Side-chain replacements in a nanobody designed against an acyl-CoA thioesterase

The target is an acyl-CoA thioesterase from the Terrabacteria group.

Target sequence: MQNELLAAFPVIYEQDVAWGDMDAFQHVNNAVYLRYFESARIRYFEQTPMFDIMKAEGVGPIVHSHRIRYRFPLTYPDRIRTGVRVAGVGRDRILVAYRLISLEHGVVAAEGDTTIVFLDYRAGRKAPVPEPVLRAFDRIEGWSPDARPPLP

Starting nanobody, numbered sequentially rather than by an antibody scheme: QVQLQESGGGVVGPGGSLRLACAFSGRTFSNFRVAWFRQTPGEERDFVAAINLNGGGTSYGDFVEGRFTITRDNAKNTVNLQMNFLKPEDTADYYCAAYDLSNPIDTRDYWGQGTQVTVSS

Structure prediction before any mutation:
């Protein structure tokens, strides 16, 4: 069942906040939110041939940068959901966007994005986003190939 | 500024049909994912249907059971919900919501005022 806070996101990953995710201020440490985003991003990528292509051809993703806005301090115990979508597609990179919600409190806890660059690891240079990966994005996001969102 | 206006609600007998429309104005409609929700008094909103930017990606709540179809017309800035084989349990206020996908770190949602659907038994 889609939550109204996450209805804009085709992929959702649910997990617990771990007690050890908190720091001395008794809130989830700000760096841990990026791990939550990563877990959700991996669930998205697992629905694409991303990792098969990396294994077979040596072309795959690397994180270039992140942005994150913190809206509500998470604490243990809580259950969280992270919505994930592809927000932009360029020649050799994509922008992945997230919305993280607290189920205990019913609020958005954080939002962010990740710029992912594609590399040919064998050649040591940037590579185009593989076409089979783009087709998977089209299916997951409900895009036509001509309507893929540009990078902002 | 973004505005949503639902229409097409009304009273219908069991097994009947209604077509809801959501008219969107104020900004570039093609950047918005649109969803329908419904609510009965004293209950939380239930997800009904959603449609992606190009009309290709749709999803439906479990209770829909193939009876409803969501479509969008980007040229007319409308989303429609065709509801067939209506049951008394479908009686609710129906709301459309539009989700702004243009800012990846600040997803905003906009809501209409709702349209009442009553299925009399």
């Amino acid at each position: 069942m889609q939550n109204e806070l996450l209805a804009a996101f085709p992929v959702i990953y649910e997990q617990d906040v771990a007690w050890g995710d908190m720091d001395a201020f008794q809130h989830v440490n700000n760096a841990v939110y990026l791990r939550y985003f990563e877990s959700a991003r991996i669930r998205y990528f697992e629905q694409t041939p991303m990792f098969d292509i990396m294994k077979a051809e040596g072309v795959g993703p690397i994180v270039h940068s992140h942005r994150i806005r913190y809206r509500f301090p998470l604490t243990y115990p809580d259950r969280i959901r992270t919505g994930v979508r592809v927000a932009g597609v360029g020649r050799d990179r994509i922008l992945v966007a997230y919305r993280l919600i607290s189920l205990e409190h019913g609020v958005v806890a954080a939002e962010g994005d990740t710029t992912i660059v594609f590399l040919d690891y064998r050649a040591g240079r940037k590579a185009p986003v593989p076409e089979p990966v783009l087709r998977a994005f089209d299916r997951i996001e409900g895009w036509s190939p001509d309507a893929r969102p540009p990078l902002p | 500024q973004v505005q949503l206006q639902e229409s097409g609600g009304g009273v219908v007998g069991p097994g009947g049909s209604l077509r809801l429309a959501c008219a969107f104005s104020g900004r570039t409609f093609s950047n918005f994912r649109v969803a329908w929700f419904r609510q009965t008094p004293g209950e939380e909103r239930d997800f009904v249907a959603a449609i992606n930017l190009n009309g290709g990606g749709t999803s439906y709540g479990d209770f829909v059971e193939g009876r409803f179809t969501i479509t969008r017309d980007n040229a007319k800035n409308t989303v429609n919900l065709q509801m067939n084989f209506l049951k008394p349990e479908d009686t609710a206020d129906y709301y459309c919501a539009a989700y702004d996908l243009s800012n990846p770190i600040d997803t905003r949602d906009y809501w209409g005022q709702g349209t009442q659907v009553t299925v009399s038994s």

All structures and effects on binding described here are computed estimates, and none has been tested by experiment.

1. P104S alters CDR3 of the nanobody, where Pro104 rests against Leu95 and Asp113 of the target. Evaluated for its effect on binding, the replacement is predicted to be favorable. Ser104 stays against Asp113 and forms hydrogen bonds with both that residue and the target's Arg67. Proline has no hydrogen to donate, so the likely advantage is a small polar residue that can engage these charged strand residues without needing more room. This variant becomes the parent, the best design so far and the one on which further replacements are made.

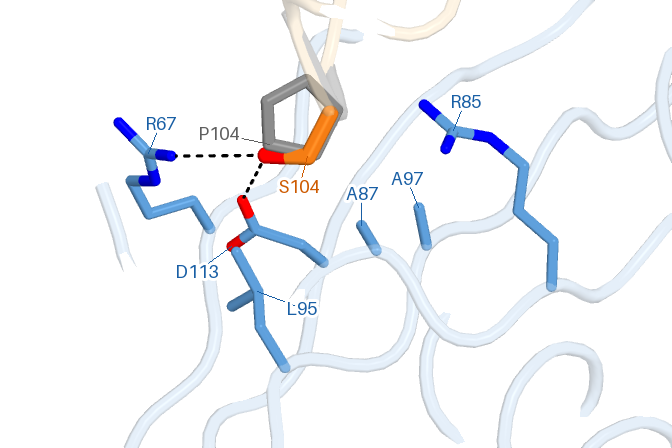
P104S near target residues Arg67, Leu95 and Asp113, with the old side chain in gray, the new one in orange and the target's residues in blue. Throughout, dashed lines are the polar contacts of just the one model drawn; only those that persist from model to model count as bonds in the text.

2. L101H replaces a CDR3 leucine that lies against the target's Arg85 and hydrogen bonds to it through its own backbone. In the prediction, this seems to hurt binding severely. The variant cannot be placed reliably on the target, so there are no new contacts to interpret. One possibility is that leucine fits the aliphatic stem of Arg85 in a way that a rigid, more polar ring cannot. The parent keeps Leu101.

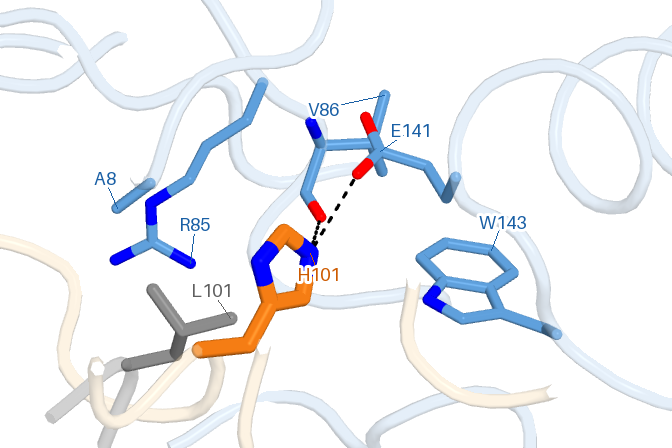
L101H, shown with target residues Ala8, Arg85, Glu141 and Trp143.

3. Y99R+T107V changes two CDR3 residues. Tyr99 hydrogen bonds to the backbone of the target's Glu4 and touches Ala7 and Ala8, while the backbone of Thr107 bonds to the target's Arg99 and Glu111. Binding is expected to fall far below that of the parent, and no dependable binding mode emerges. Arginine may be poorly suited to the nonpolar alanine patch, and valine removes a hydroxyl beside charged target residues, but the two effects cannot be separated. Neither replacement is kept.

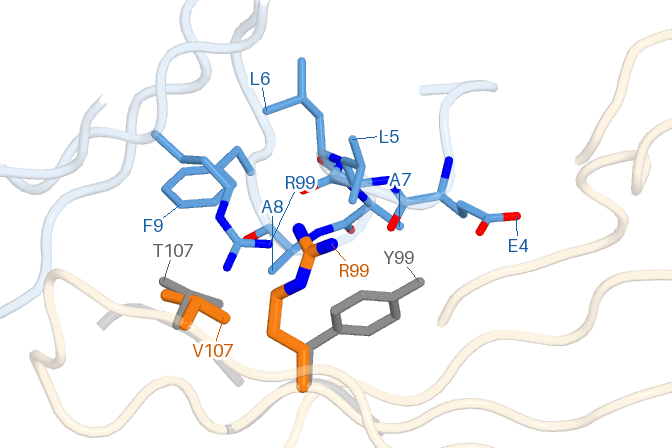
Y99R+T107V superimposed on the parent's pose, with target residues Glu4 to Phe9 and Arg99.

4. Y99R+S104D again replaces the tyrosine that meets the target's Glu4, Ala7 and Ala8, now together with the serine bonded to Arg67 and Asp113. The computed call on binding is strongly unfavorable, and the position of the nanobody is left uncertain. Aspartate could in principle pair with Arg67, but it would also bring a negative charge close to Asp113. Because Y99R is shared with the previous variant, it could equally account for the loss alone. The parent is unchanged.

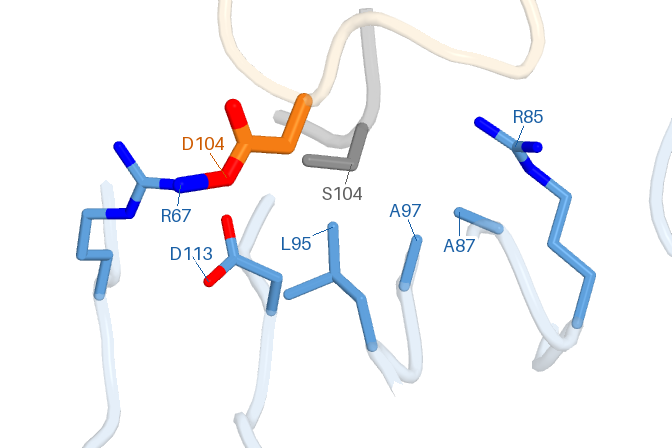
The S104D replacement among target residues Arg67, Arg85, Leu95 and Asp113.

5. S104Y+T107S enlarges the residue bonded to the target's Arg67 and Asp113, and trims a methyl group from Thr107, whose backbone meets the target's Arg99 and Glu111. As modeled, the pair seems to hurt binding greatly. No trustworthy complex is obtained. Both positions retain a hydroxyl, which suggests that shape matters: tyrosine may crowd the strand surface, or serine may support the loop less well than threonine. Both replacements are dropped.

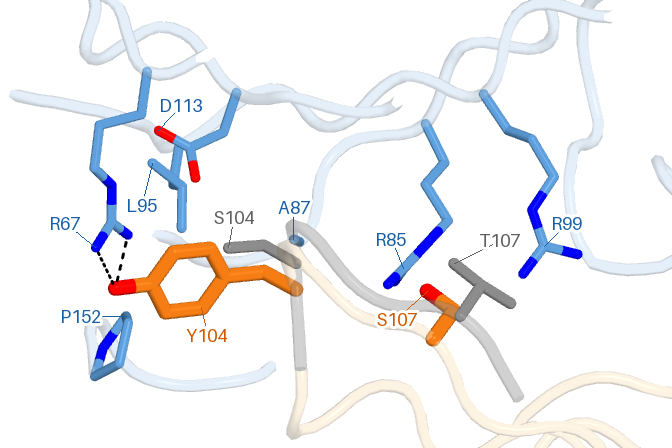
S104Y+T107S, with target residues Arg67, Arg85, Leu95, Arg99 and Asp113.

6. G57Q+T107E adds a side chain to CDR2, where Gly57 only grazes the target's Gly142, and puts an acid in place of the threonine whose backbone bonds to the target's Arg99 and Glu111. Binding is expected to decrease sharply relative to the parent. The modeling settles on no clear orientation, so repulsion between the new glutamate and Glu111 is only a conjecture, and the glutamine may also contribute. The parent stands.

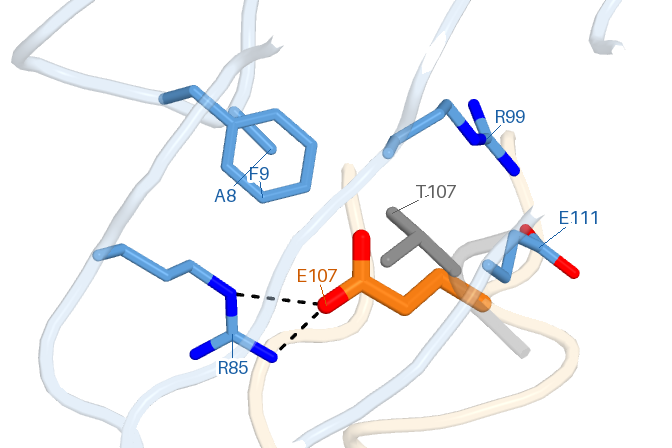
The T107E replacement beside target residues Phe9, Arg85, Arg99 and Glu111.

7. N52S+D109I combines changes in two loops. In CDR2, Asn52 hydrogen bonds to the backbone of the target's Glu141 and lies against Glu141 and Gly142; in CDR3, Asp109 has no consistent contact with the target. The predicted effect on binding is favorable. Ser52 touches Gly142 and bonds to its backbone, the nanobody's Asn54 gains a hydrogen bond to the target's Ser144, and Ile109 meets the target's Leu5. Exchanging an unengaged charge for a hydrophobic contact with the N-terminal loop is a plausible source of the gain, although the adjustment in CDR2 may matter as much. Both replacements enter the parent.

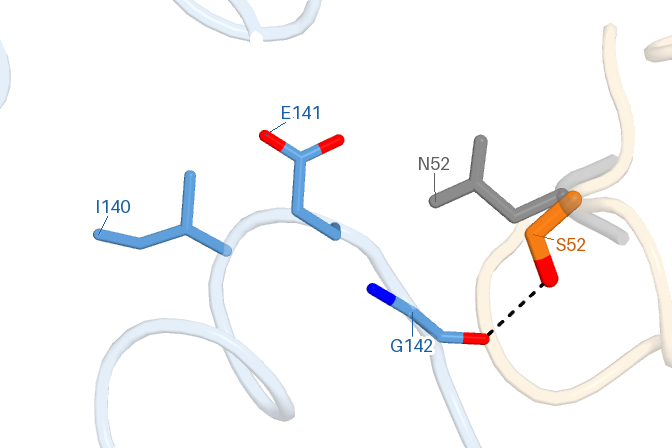
The N52S replacement next to target residues Ile140, Glu141 and Gly142.

8. L101D places a carboxylate where leucine contacts the target's Arg85 through both packing and a backbone hydrogen bond. According to the prediction, it seems to hurt binding. Asp101 does form a salt bridge with Arg85 and remains against it, but the backbone bond is gone, and the nanobody's Arg33 now sits close to the positive charge of Arg85. Framework residues Phe37 and Phe47 gain contact with the target's Asn3, while Ser52, Asn54 and Tyr99 lose interactions with the target's Gly142, Ser144 and Ala8, respectively. The ion pair apparently does not repay the disturbance to the surrounding fit. Leu101 is retained.

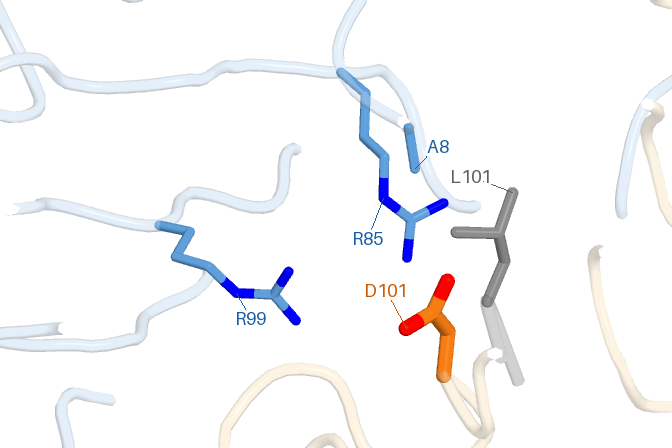
L101D, with target residues Ala8, Arg85 and Arg99.

9. S52D+Y99L replaces the serine bonded to the backbone of the target's Gly142, along with the tyrosine that covers the target's Glu4, Ala7 and Ala8 and bonds to the Glu4 backbone. Binding is expected to increase relative to the parent. Locally the contacts become sparser, since Asp52 only brushes Gly142, Trp143, Ser144 and Ala147, and Leu99 retains just Ala8. The nanobody's Arg33 also leaves Ala8, and Thr107 loses a side-chain hydrogen bond to the target's Glu111. The gains lie in the framework, where Phe37 trades the target's Glu4 for Gln2, and Glu44 acquires a hydrogen bond to the backbone of the target's Asn3 and a salt bridge with Arg81. A smaller residue at position 99 may let the target's N-terminus settle against the framework, though neither replacement is tested alone. This variant becomes the parent.

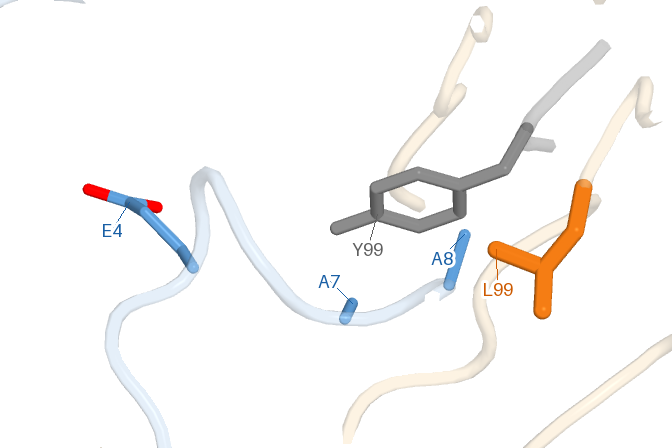
The Y99L replacement beside target residues Glu4, Ala7 and Ala8.

10. G57Q is now made by itself, at a CDR2 glycine in marginal contact with the target's Gly142, Trp143 and Ser144. Its modeled effect on binding is unfavorable. Gln57 makes fuller contact with all three residues, and the backbone of the nanobody's Asn103 gains a hydrogen bond to the target's Arg85, so the contacts do not explain the result. Glycine may allow a backbone conformation that a residue with a side chain adopts less readily. The parent keeps Gly57.

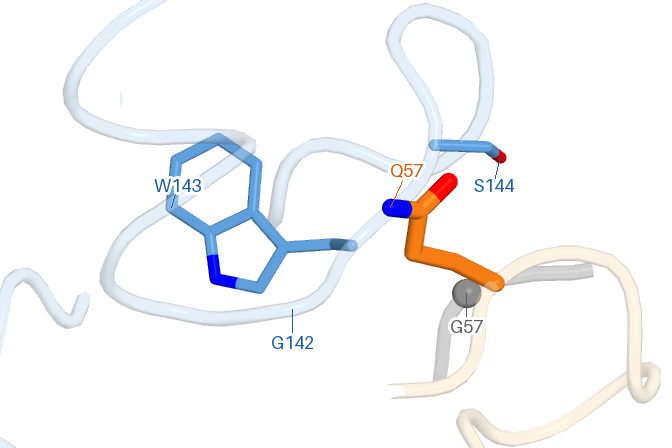
G57Q alongside target residues Gly142, Trp143 and Ser144.

11. T107F+I109E alters two CDR3 contacts. In the current parent, Thr107 touches the target's Phe9, hydrogen bonds to Arg85 and uses its backbone to bond to Arg99 and Glu111, while Ile109 lies across the target's Leu5, Ala7 and Ala8. The combination seems, in the computation, to be very damaging to binding, and it yields no reliable arrangement of the two proteins. Phenylalanine adds bulk and cannot supply the threonine's side-chain hydrogen bond, and glutamate would bring a charge onto a nonpolar patch. Either could be responsible, and neither is carried forward.

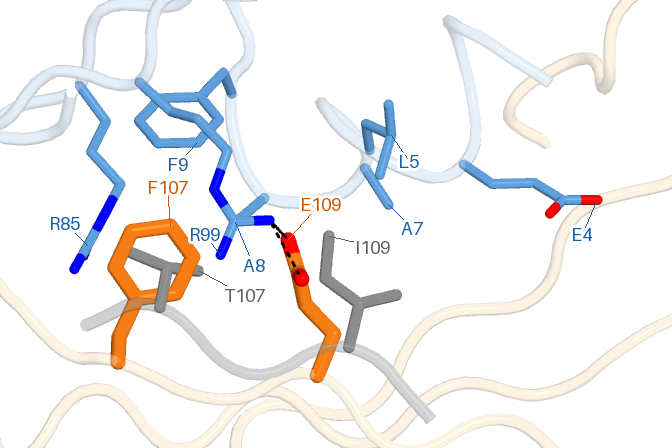
T107F+I109E, with target residues Leu5, Ala7, Ala8, Phe9, Arg85 and Arg99.

12. L99F+D106T returns an aromatic ring to the position touching the target's Ala8 and removes a CDR3 aspartate that lies near the similarly charged Glu111 of the target. Binding is expected to drop far below the parent's, with the placement of the nanobody unresolved. An earlier parent accommodates tyrosine at position 99, so ring size alone is an incomplete explanation. Asp106 forms salt bridges with the target's Arg69 and Arg71 in the starting design, and its charge may still be useful there despite the nearby glutamate. The parent retains both residues.

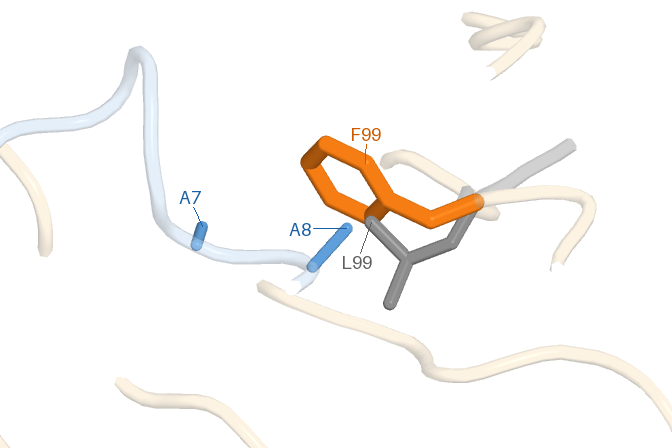
The L99F replacement next to target residues Ala7 and Ala8.

13. N54H+L101T changes a CDR2 asparagine that now only skims the target's Ser144 and Ala147, together with the leucine held against the target's Arg85. The predicted call on binding is strongly unfavorable, and the modeled complex is too uncertain to supply contacts. Histidine's share is unknown, but the result agrees with L101H and L101D in suggesting that polar residues substitute poorly for leucine here. The variant is set aside.

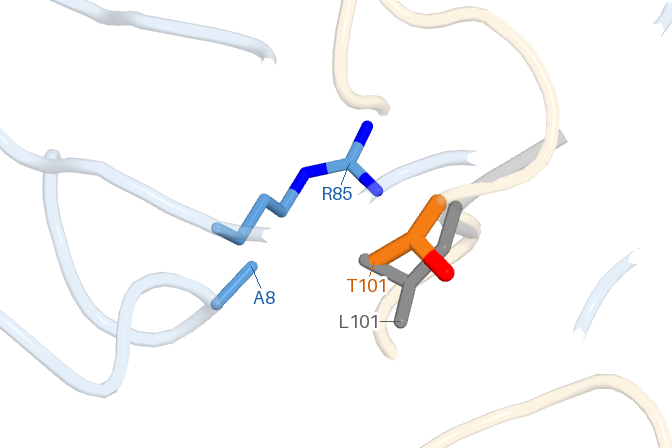
The L101T replacement with target residues Ala8 and Arg85.

14. N54Y+G57L puts larger side chains at two CDR2 positions, of which Asn54 lightly touches the target's Ser144 and Ala147, and Gly57 its Gly142, Trp143 and Ser144. By the computed estimate, the pair seems to hurt binding badly. Tyr54 rests on Ala147, Leu57 meets Gly142 and Trp143, and the backbone of the nanobody's Asn103 bonds to the target's Arg85. In the framework, however, Phe37 loses the target's Gln2, and Glu44 loses both its contact with Met1 and its bond to Asn3. Added bulk in CDR2 may shift the nanobody away from the target's N-terminus. Neither replacement is adopted.

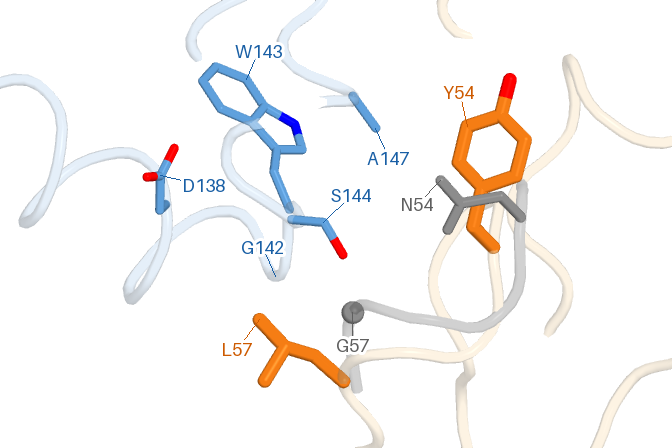
N54Y+G57L near target residues Gly142, Trp143, Ser144 and Ala147.

15. S104Y+I105F introduces adjacent aromatic residues into CDR3. Ser104 bonds to the target's Arg67 and Asp113 and also touches Leu95, while Ile105 sits against the target's Arg67, Gly112 and Asp113. Binding is expected to decrease greatly relative to the parent, and no well-defined complex results. The loop probably lies too close to the target's strands to admit the rings. Both variants containing S104Y fare poorly, although neither isolates it. The parent is kept.

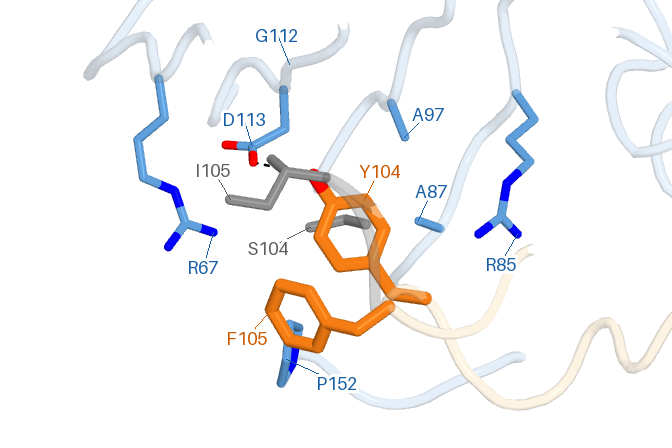
S104Y+I105F, with target residues Arg67, Arg85, Gly112 and Asp113.

The best design overall is variant 9, which carries N52D+Y99L+P104S+D109I relative to the starting nanobody. It is predicted to bind far better than the start, and its interface is modeled with confidence.

Final sequence: QVQLQESGGGVVGPGGSLRLACAFSGRTFSNFRVAWFRQTPGEERDFVAAIDLNGGGTSYGDFVEGRFTITRDNAKNTVNLQMNFLKPEDTADYYCAALDLSNSIDTRIYWGQGTQVTVSS

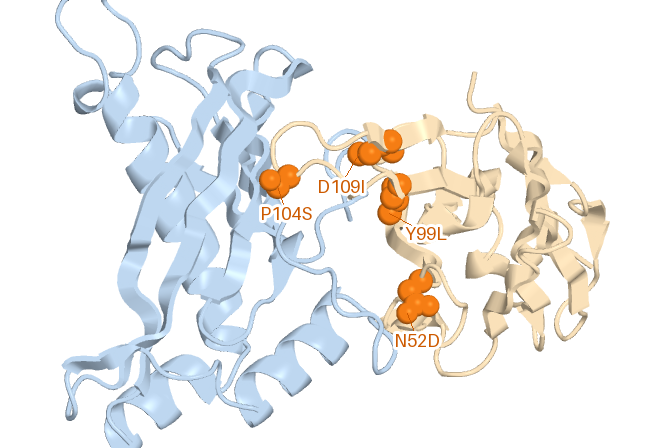
The whole final complex, with the target in pale blue, the nanobody in pale orange and the side chains that differ from the start as orange spheres.

For this target, the predictions favor a CDR3 that fits closely against the charged strands. Position 104 is best served by a small hydrogen-bonding residue facing the target's Arg67 and Asp113, and serine here is the only improvement shown in isolation. Around it, the favored design retains Leu101 against the target's Arg85, Ile105 against Arg67, Gly112 and Asp113, and Thr107 bonded to Arg85, Arg99 and Glu111. It also keeps its own Asp106, whose separate contribution is untested.

The target's N-terminal loop provides the other main surface. The predictions favor aliphatic residues at nanobody positions 99 and 109, covering the target's Leu5, Ala7 and Ala8, although each arrives with a second replacement. Framework residues Phe37, Glu43, Glu44, Arg45 and Trp111 also hold this loop, with salt bridges from Glu44 to the target's Arg81 and from Arg45 to its Glu4.

CDR2 fares best with only light contact, from Asp52, Asn54 and Gly57. The predictions disfavor polar replacements of Leu101, added bulk at position 57 and, on the evidence of paired replacements only, arginine at 99 and aromatic or acidic residues at 104 and 107. A new salt bridge or closer packing at one site can accompany weaker predicted binding, so each replacement is best judged by its effect on the whole interface.